The target is a PapB/FocB family transcriptional regulator of fimbrial expression from Escherichia coli. Its site is largely helical, with aromatic and leucine side chains among charged ones.

Target sequence: MDIQNRNKTYLNLLTSKHSMIYLSRGGVGHDHFWLLTELTSIRSEKMIRALYDYFVSGYLRSEICDMHGVSQSNLSLSIKKIQHTYKIVKALEHLN

Starting nanobody (VHH): QVQLQESGGGLVQPGGSLRLSCAASGRTFNILISSWFRQAPGKEREFVAVALKSRGMTFYADSVQGRFTVSRDDAKNTVYLQMNSLKPEDTAVYYCAIIQRDPDGVLGAYWGQGTQVTVSS

Folding the sequences together gives this model.
Amino acid sequence: MDIQNRNKTYLNLLTSKHSMIYLSRGGVGHDHFWLLTELTSIRSEKMIRALYDYFVSGYLRSEICDMHGVSQSNLSLSIKKIQHTYKIVKALEHLN
Amino acid sequence: QVQLQESGGGLVQPGGSLRLSCAASGRTFNILISSWFRQAPGKEREFVAVALKSRGMTFYADSVQGRFTVSRDDAKNTVYLQMNSLKPEDTAVYYCAIIQRDPDGVLGAYWGQGTQVTVSS
């Protein structure tokens, strides 16, 4: 019980108490974005700034590709990596 | 597999300062997130501060912003919490916790046993 409560507290931090099963464009808080990104293998500064503009700032993928000089395919792949990490964290929240 | 040991807790008057330490030992690998939580009597455990390995980023609960500073010494596998301008409402057991990635890419979360901080006149 205590271990599960501690893990639930950590999971609440990582998810920012979102109720949705996926993250919407522009719908991710600043702190939440950085925590999720830390758990991925994404380390490119250019890509991370592009992902911030997608998840936090709410820019369209085409705008982001133009602003940051990233390909749409690499951006879409990296968006999926963040979404996958979020799905895993949300799934762990519902175990019990 | 990973042991976390908090230290530096104690009794202090309002306005005082304490520095907590949390040393990780055992099977430590790539510690991605180091954080502090606290639990006051009769309350649920709450987030206090977090330090990310990347970019030296830190985040704080609103109630401690500007008074507490979290930092990491990755060479020593140690995370610190400098607590200044302490208030009676900061009285709690303070827990450190980490998330690490092992060589197989598996994430694991680990918690310390806690250290008591009491702020009382």
């Amino acid at each position: 019980m205590d271990i599960q409560n501690r893990n639930k507290t950590y999971l609440n931090l990582l998810t920012s108490k979102h109720s949705m099963i996926y993250l919407s464009r522009g719908g991710v808080g600043h702190d939440h974005f950085w925590l999720l990104t830390e758990l991925t293998s994404i380390r490119s500064e250019k890509m991370i700034r592009a992902l911030y503009d997608y998840f936090v700032s709410g820019y369209l993928r085409s705008e982001i590709c133009d602003m940051h000089g990233v390909s749409q395919s690499n951006l879409s792949l990296s968006i999926k990596k963040i979404q996958h990490t979020y799905k895993i964290v949300k799934a762990l929240e519902h175990l019990n | 597999q990973v042991q976390l040991q908090e230290s530096g807790g104690g009794l202090v008057q309002p306005g005082g300062s304490l520095r907590l330490s949390c040393a990780a030992s055992g099977r430590t690998f790539n510690i991605l997130i180091s954080s502090w939580f606290r639990q006051a009597p009769g309350k649920e455990r709450e987030f206090v501060a977090v330090a990310l390995k990347s970019r030296g980023m830190t985040f704080y609960a609103d109630s401690v912003q500007g008074r507490f500073t979290v930092s990491r010494d990755d060479a020593k596998n140690t995370v610190y919490l400098q607590m200044n301008s302490l208030k009676p409402e900061d009285t709690a057991v303070y827990y450190c916790a980490i998330i690490q990635r092992d060589p197989d890419g598996v994430l694991g979360a680990y918690w310390g046993q806690g250290t008591q901080v009491t702020v009382s006149s």

All structures and outcomes here are computed, so each verdict reflects a prediction and no measured affinity. Numbering runs sequentially along each chain and follows no antibody scheme. Each round changes the parent, the best binder so far.

## Round 1

Binder L52, in CDR2, rests against target W34 and E38. What does L52V do?

Result: The predicted effect is negative. Valine keeps E38 but loses W34, probably because it is too short to reach the ring.

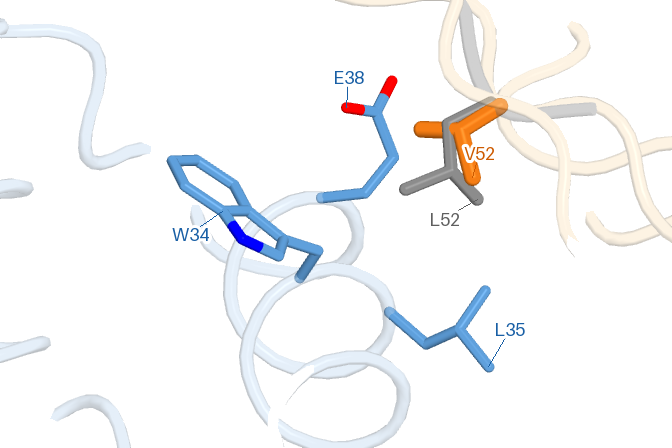
L52V beside target W34, L35 and E38, with the old side chain gray, the new one orange and target residues blue. In every panel, a dashed line is a polar contact in that particular model; only those that persist from model to model count as bonds in the text.

## Round 2

In CDR2, S54 hydrogen-bonds to target E38, R55 touches target W34 and pairs with E45, and F59 meets target D31 and W34. How does S54D+R55Y+F59Y fare?

Result: The predicted effect is strongly negative. No reliable binding arrangement emerges. Removing the R55 salt bridge may contribute, but no change is isolated.

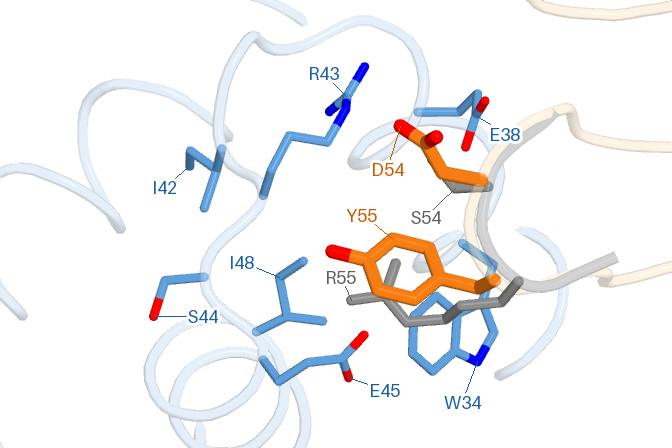
S54D and R55Y laid onto the parent's pose, near target W34, E38 and E45.

## Round 3

Binder S54 bonds to target E38 through both backbone and side chain. What follows from S54W?

Result: The predicted effect is positive, and S54W is carried forward. Tryptophan keeps the backbone bond and reaches target R43 and I48. The binder shifts, gaining contacts with target L35 and I88 and parting its R45 from the like-charged target R6. Broader packing likely outweighs the lost hydroxyl bond.

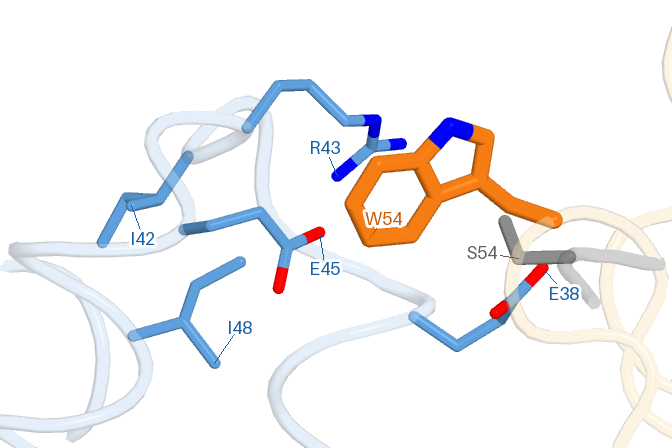
S54W near target E38, R43 and I48, with the old binder laid onto the new pose.

## Round 4

In CDR1, L32 leans on target L39. Does L32I matter?

Result: It has a negative predicted effect. Isoleucine still meets L39 and binder I33 gains target E38, so the contacts do not explain the decline.

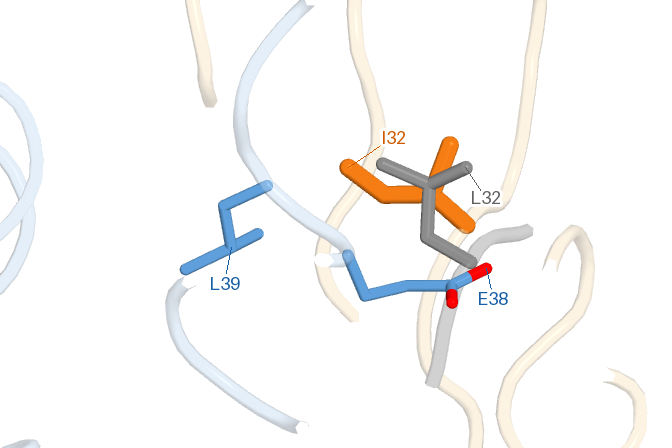
L32I beside target E38 and L39.

## Round 5

Binder R55 engages target W34, E38 and E45, while G108 in CDR3 grazes target L92. What about R55Y+G108L?

Result: A large negative effect is predicted, and the binder's placement becomes uncertain. Tyrosine cannot form the E45 salt bridge, though added bulk at 108 could also be responsible.

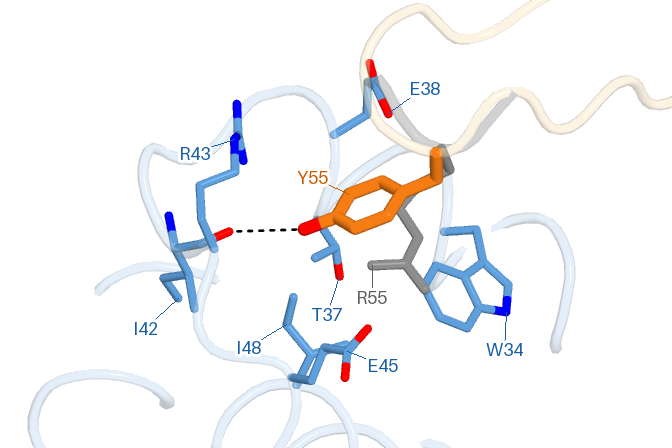
R55Y near target W34, E38 and E45.

## Round 6

Binder L32 touches target L39, S35 in CDR1 hydrogen-bonds to target Y10, and R55 pairs with target E45. What does L32A+S35D+R55N bring?

Result: The predicted effect is sharply negative, with no dependable model of the complex. Reduced packing, a buried charge beside Y10 and the missing salt bridge are all plausible causes.

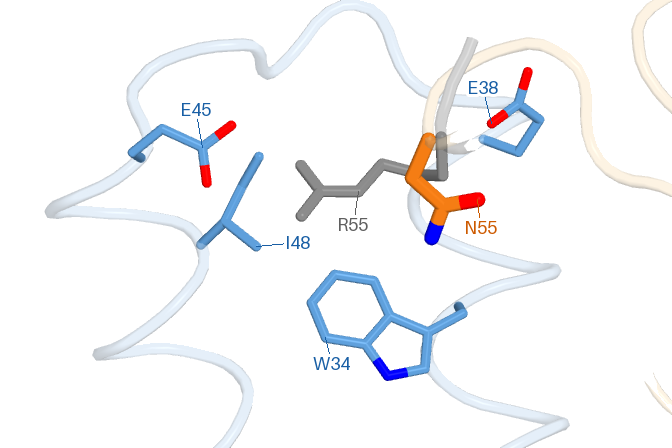
R55N laid onto the parent's pose, near target W34, E38 and E45.

## Round 7

Binder L32 meets target L39, W54 lies against target R43 and I48, and G108 skims target L92. How does L32I+W54F+G108S compare?

Result: Its predicted effect is strongly negative. Positions 32 and 54 keep their partners, but S108 has no stable contact, binder I33 and L52 lose target L35, and L107 loses target I88. Looser hydrophobic packing may be the cost.

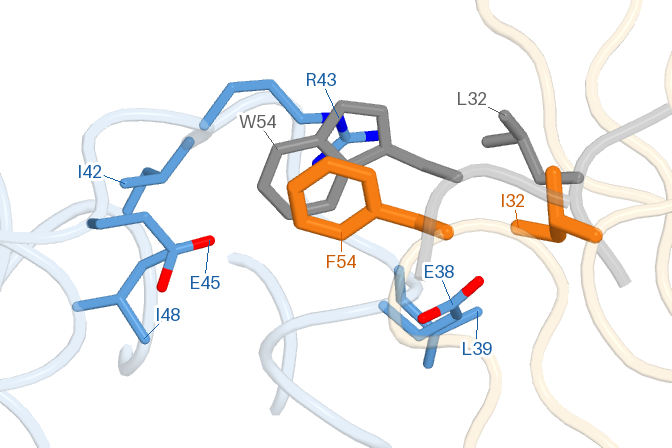
L32I and W54F with target L39, R43 and I48.

## Round 8

Binder W54 covers target R43 and I48, whereas T28 in CDR1 and Q100 in CDR3 have no lasting target contact. What happens with T28V+W54S+Q100D?

Result: The negative predicted effect is large. Serine regains its bond to target E38, but the binder shifts and loses packing on R43, I48 and I88. Reversing round 3 probably matters, though V28 and D100 could act indirectly.

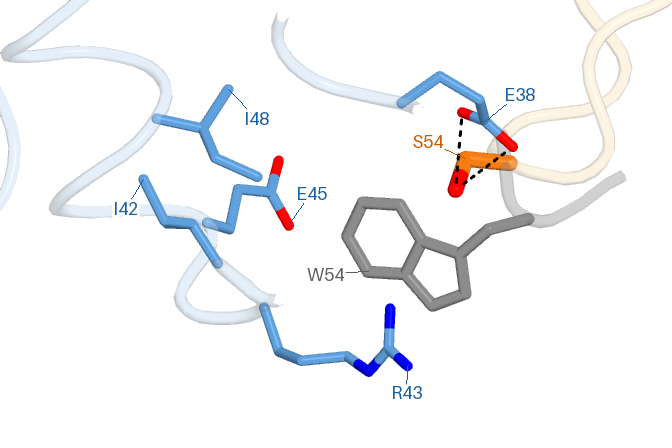
W54S near target E38, R43 and I48.

## Round 9

Binder L32 sits on target L39, and A97 in CDR3 only brushes target Y10. Where does L32Q+A97F lead?

Result: The predicted effect is heavily negative, and the binder cannot be placed reliably. Phenylalanine may crowd Y10, or polar glutamine may suit L39 poorly.

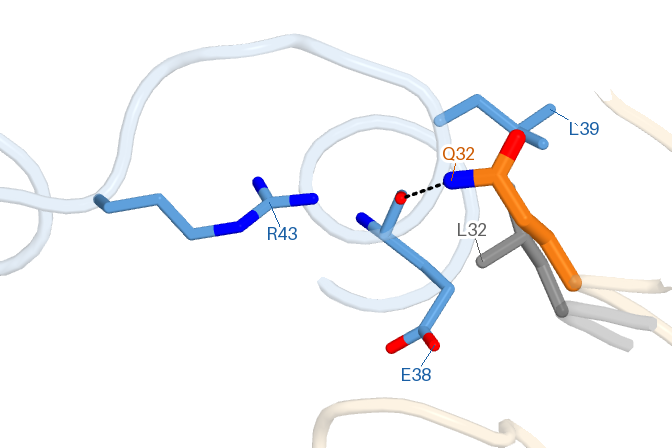
L32Q beside target E38, L39 and R43.

## Round 10

In CDR1, I33 contacts target L35 and L39, while A109 in CDR3 just reaches target L92 and N96. What does I33L+A109L do?

Result: The pair has a positive predicted effect and joins the parent. L33 adds target E38, L109 settles against target N7, Y10 and L92, and binder V50 meets target L35. Fuller packing is the likely reason, though neither change can be credited alone.

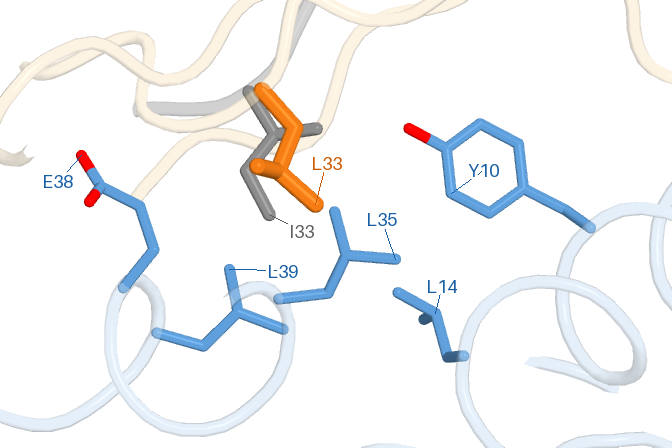
I33L among target L35, E38 and L39.

## Round 11

Binder L32 makes a hydrophobic contact with target L39. How does L32R fare?

Result: Here the predicted effect is negative. Arginine keeps L39 and forms a salt bridge with target E38, but approaches the positive target R43. Framework contacts with target R6 and T9 also disappear. Repulsion and lost packing may outweigh the bridge.

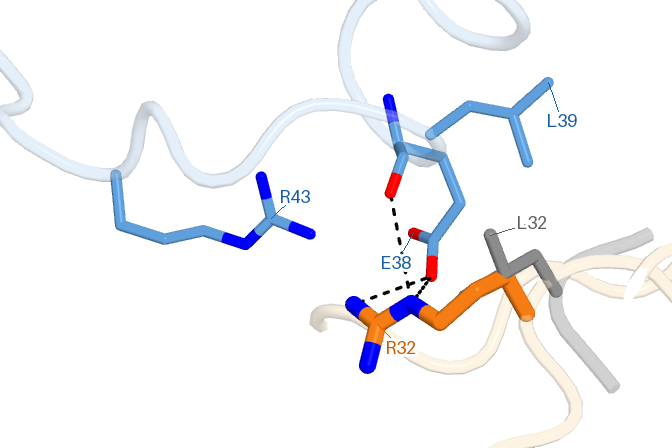
L32R with target E38, L39 and R43.

## Round 12

Binder W54 now lies against target E38 and R43, and G56 in CDR2 has no regular partner. What comes of W54T+G56R?

Result: A negative effect is predicted. Threonine hydrogen-bonds to E38 and still touches R43, while R56 finds no stable contact. The smaller side chain at 54 probably covers less surface.

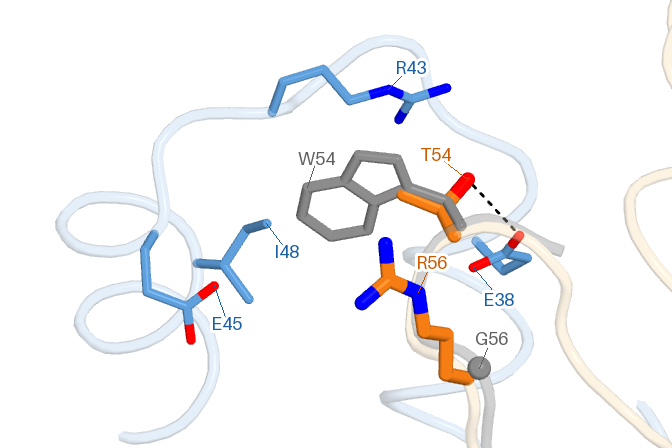
W54T and G56R with target E38, R43 and E45.

## Round 13

With binder W54 still against target E38 and R43, what does W54T do alone?

Result: The predicted effect is again negative. Threonine adds a hydrogen bond to E38 but gives up the ring's packing, and binder R55 loses its backbone bond to E38. As in round 3, tryptophan's surface seems worth more than a hydroxyl.

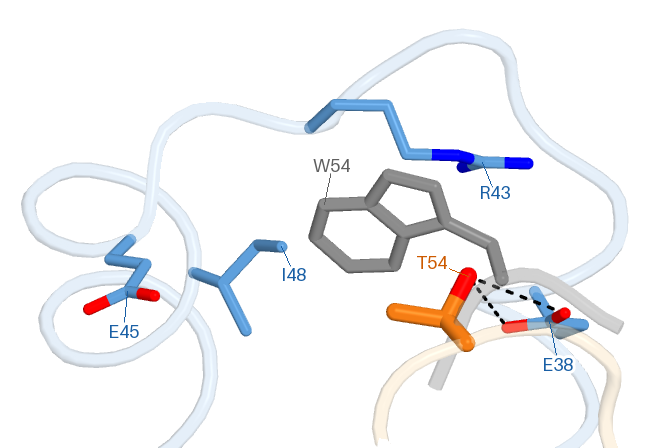
W54T beside target E38 and R43.

## Round 14

In CDR1, F29 has no persistent target contact and L32 touches target L39, while W54 meets target E38 and R43. What about F29S+L32R+W54T?

Result: The predicted effect is roughly neutral, so the parent stays. R32 forms a salt bridge with target E38 and bonds to its backbone, T54 also bonds to E38, and S29 stays unengaged. The new backbone bond may help offset two individually unfavorable changes.

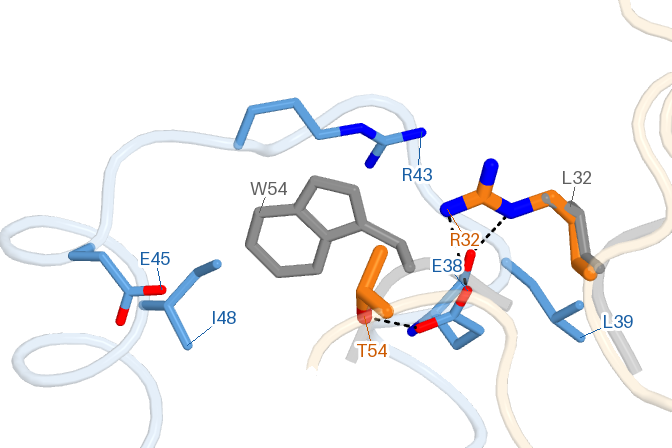
L32R and W54T near target E38, L39 and R43.

## Round 15

Binder L52 nestles among target W34, L35 and E38. What follows from L52R?

Result: The change has a negative predicted effect. Arginine keeps those partners and adds a salt bridge to E38, but binder R55 loses its W34 contact and backbone bond to E38. The longer, charged side chain may disturb that neighbor.

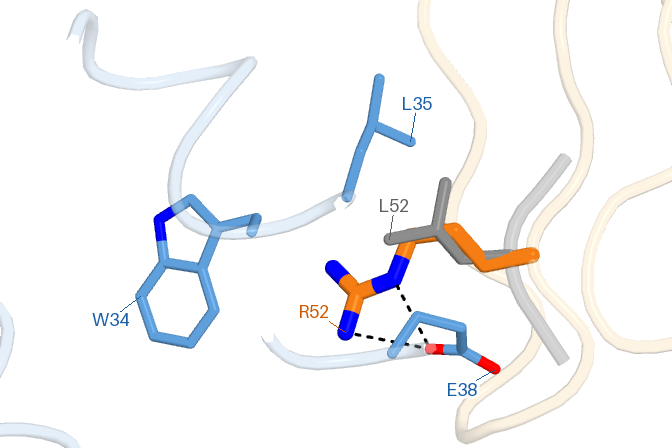
L52R among target W34, L35 and E38.

## Round 16

Binder L32 rests on target L39, while G56 and Q100 lack steady target partners. How does L32R+G56R+Q100D compare?

Result: The predicted effect is positive, and all three changes are kept. R32 retains L39 and hydrogen-bonds to the backbone of target E38 and T40, despite nearby R43. R56 and D100 make no stable target contact. Since L32R alone is unfavorable, they may help indirectly, but the contacts do not show how.

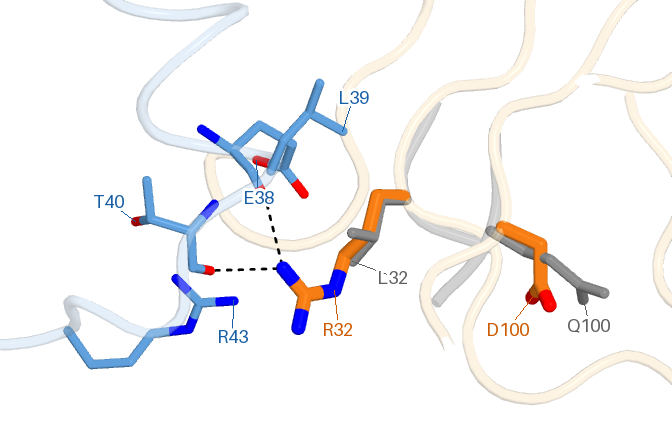
L32R and Q100D with target E38, L39, T40 and R43.

## Round 17

Binder L33 fits against target L35, E38 and L39. What does L33P do?

Result: The predicted effect is strongly negative. Proline keeps E38 and L39, but binder positions 33, 52 and 59 all lose target L35. Its short ring and constrained backbone probably distort the surrounding packing.

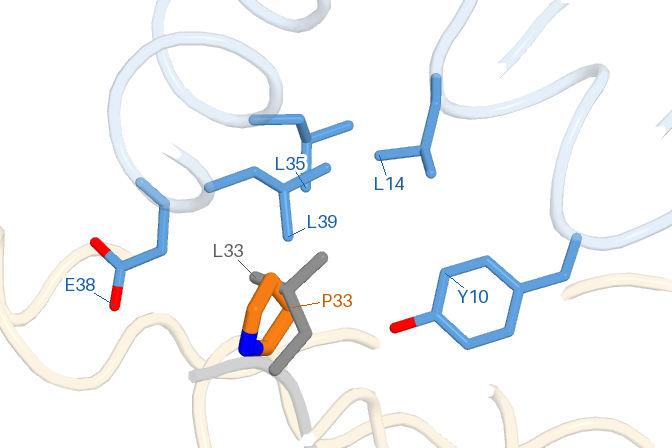
L33P among target L35, E38 and L39.

## What this target wants

The best design comes from round 16 and carries L32R+I33L+S54W+G56R+Q100D+A109L. It is predicted to be far better than the start, with a confidently modelled interface.

Final sequence: QVQLQESGGGLVQPGGSLRLSCAASGRTFNIRLSSWFRQAPGKEREFVAVALKWRRMTFYADSVQGRFTVSRDDAKNTVYLQMNSLKPEDTAVYYCAIIDRDPDGVLGLYWGQGTQVTVSS

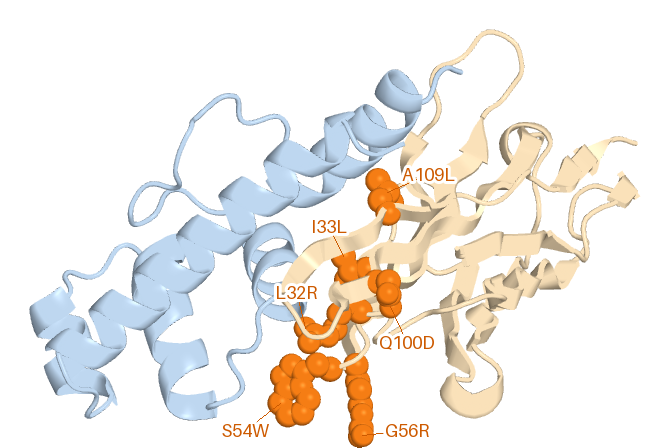
The final complex, with the target pale blue, the binder pale orange and side chains that differ from the start as orange spheres.

The predictions favor broad hydrophobic cover of target Y10, W34, L35 and L39. Binder leucines at 33, 52, 107 and 109 supply it, together with I99 and the aromatic F37, F59 and W111. Small residues stay at 35 and 97, beside target Y10, with S35 providing a hydrogen bond.

Around target E38, they favor backbone bonds from binder positions 53 to 55, tryptophan at 54 against target R43, and arginine at 55 paired with target E45. Arginine at 32 bonds to the target backbone, but brings a gain only alongside G56R and Q100D.

They disfavor valine or arginine at 52, small polar residues at 54, isoleucine at 32 and especially proline at 33. Every variant replacing R55 loses a reliable pose, although each carries other changes too. On this surface, an extra salt bridge or hydrogen bond to E38 is generally not predicted to repay lost packing.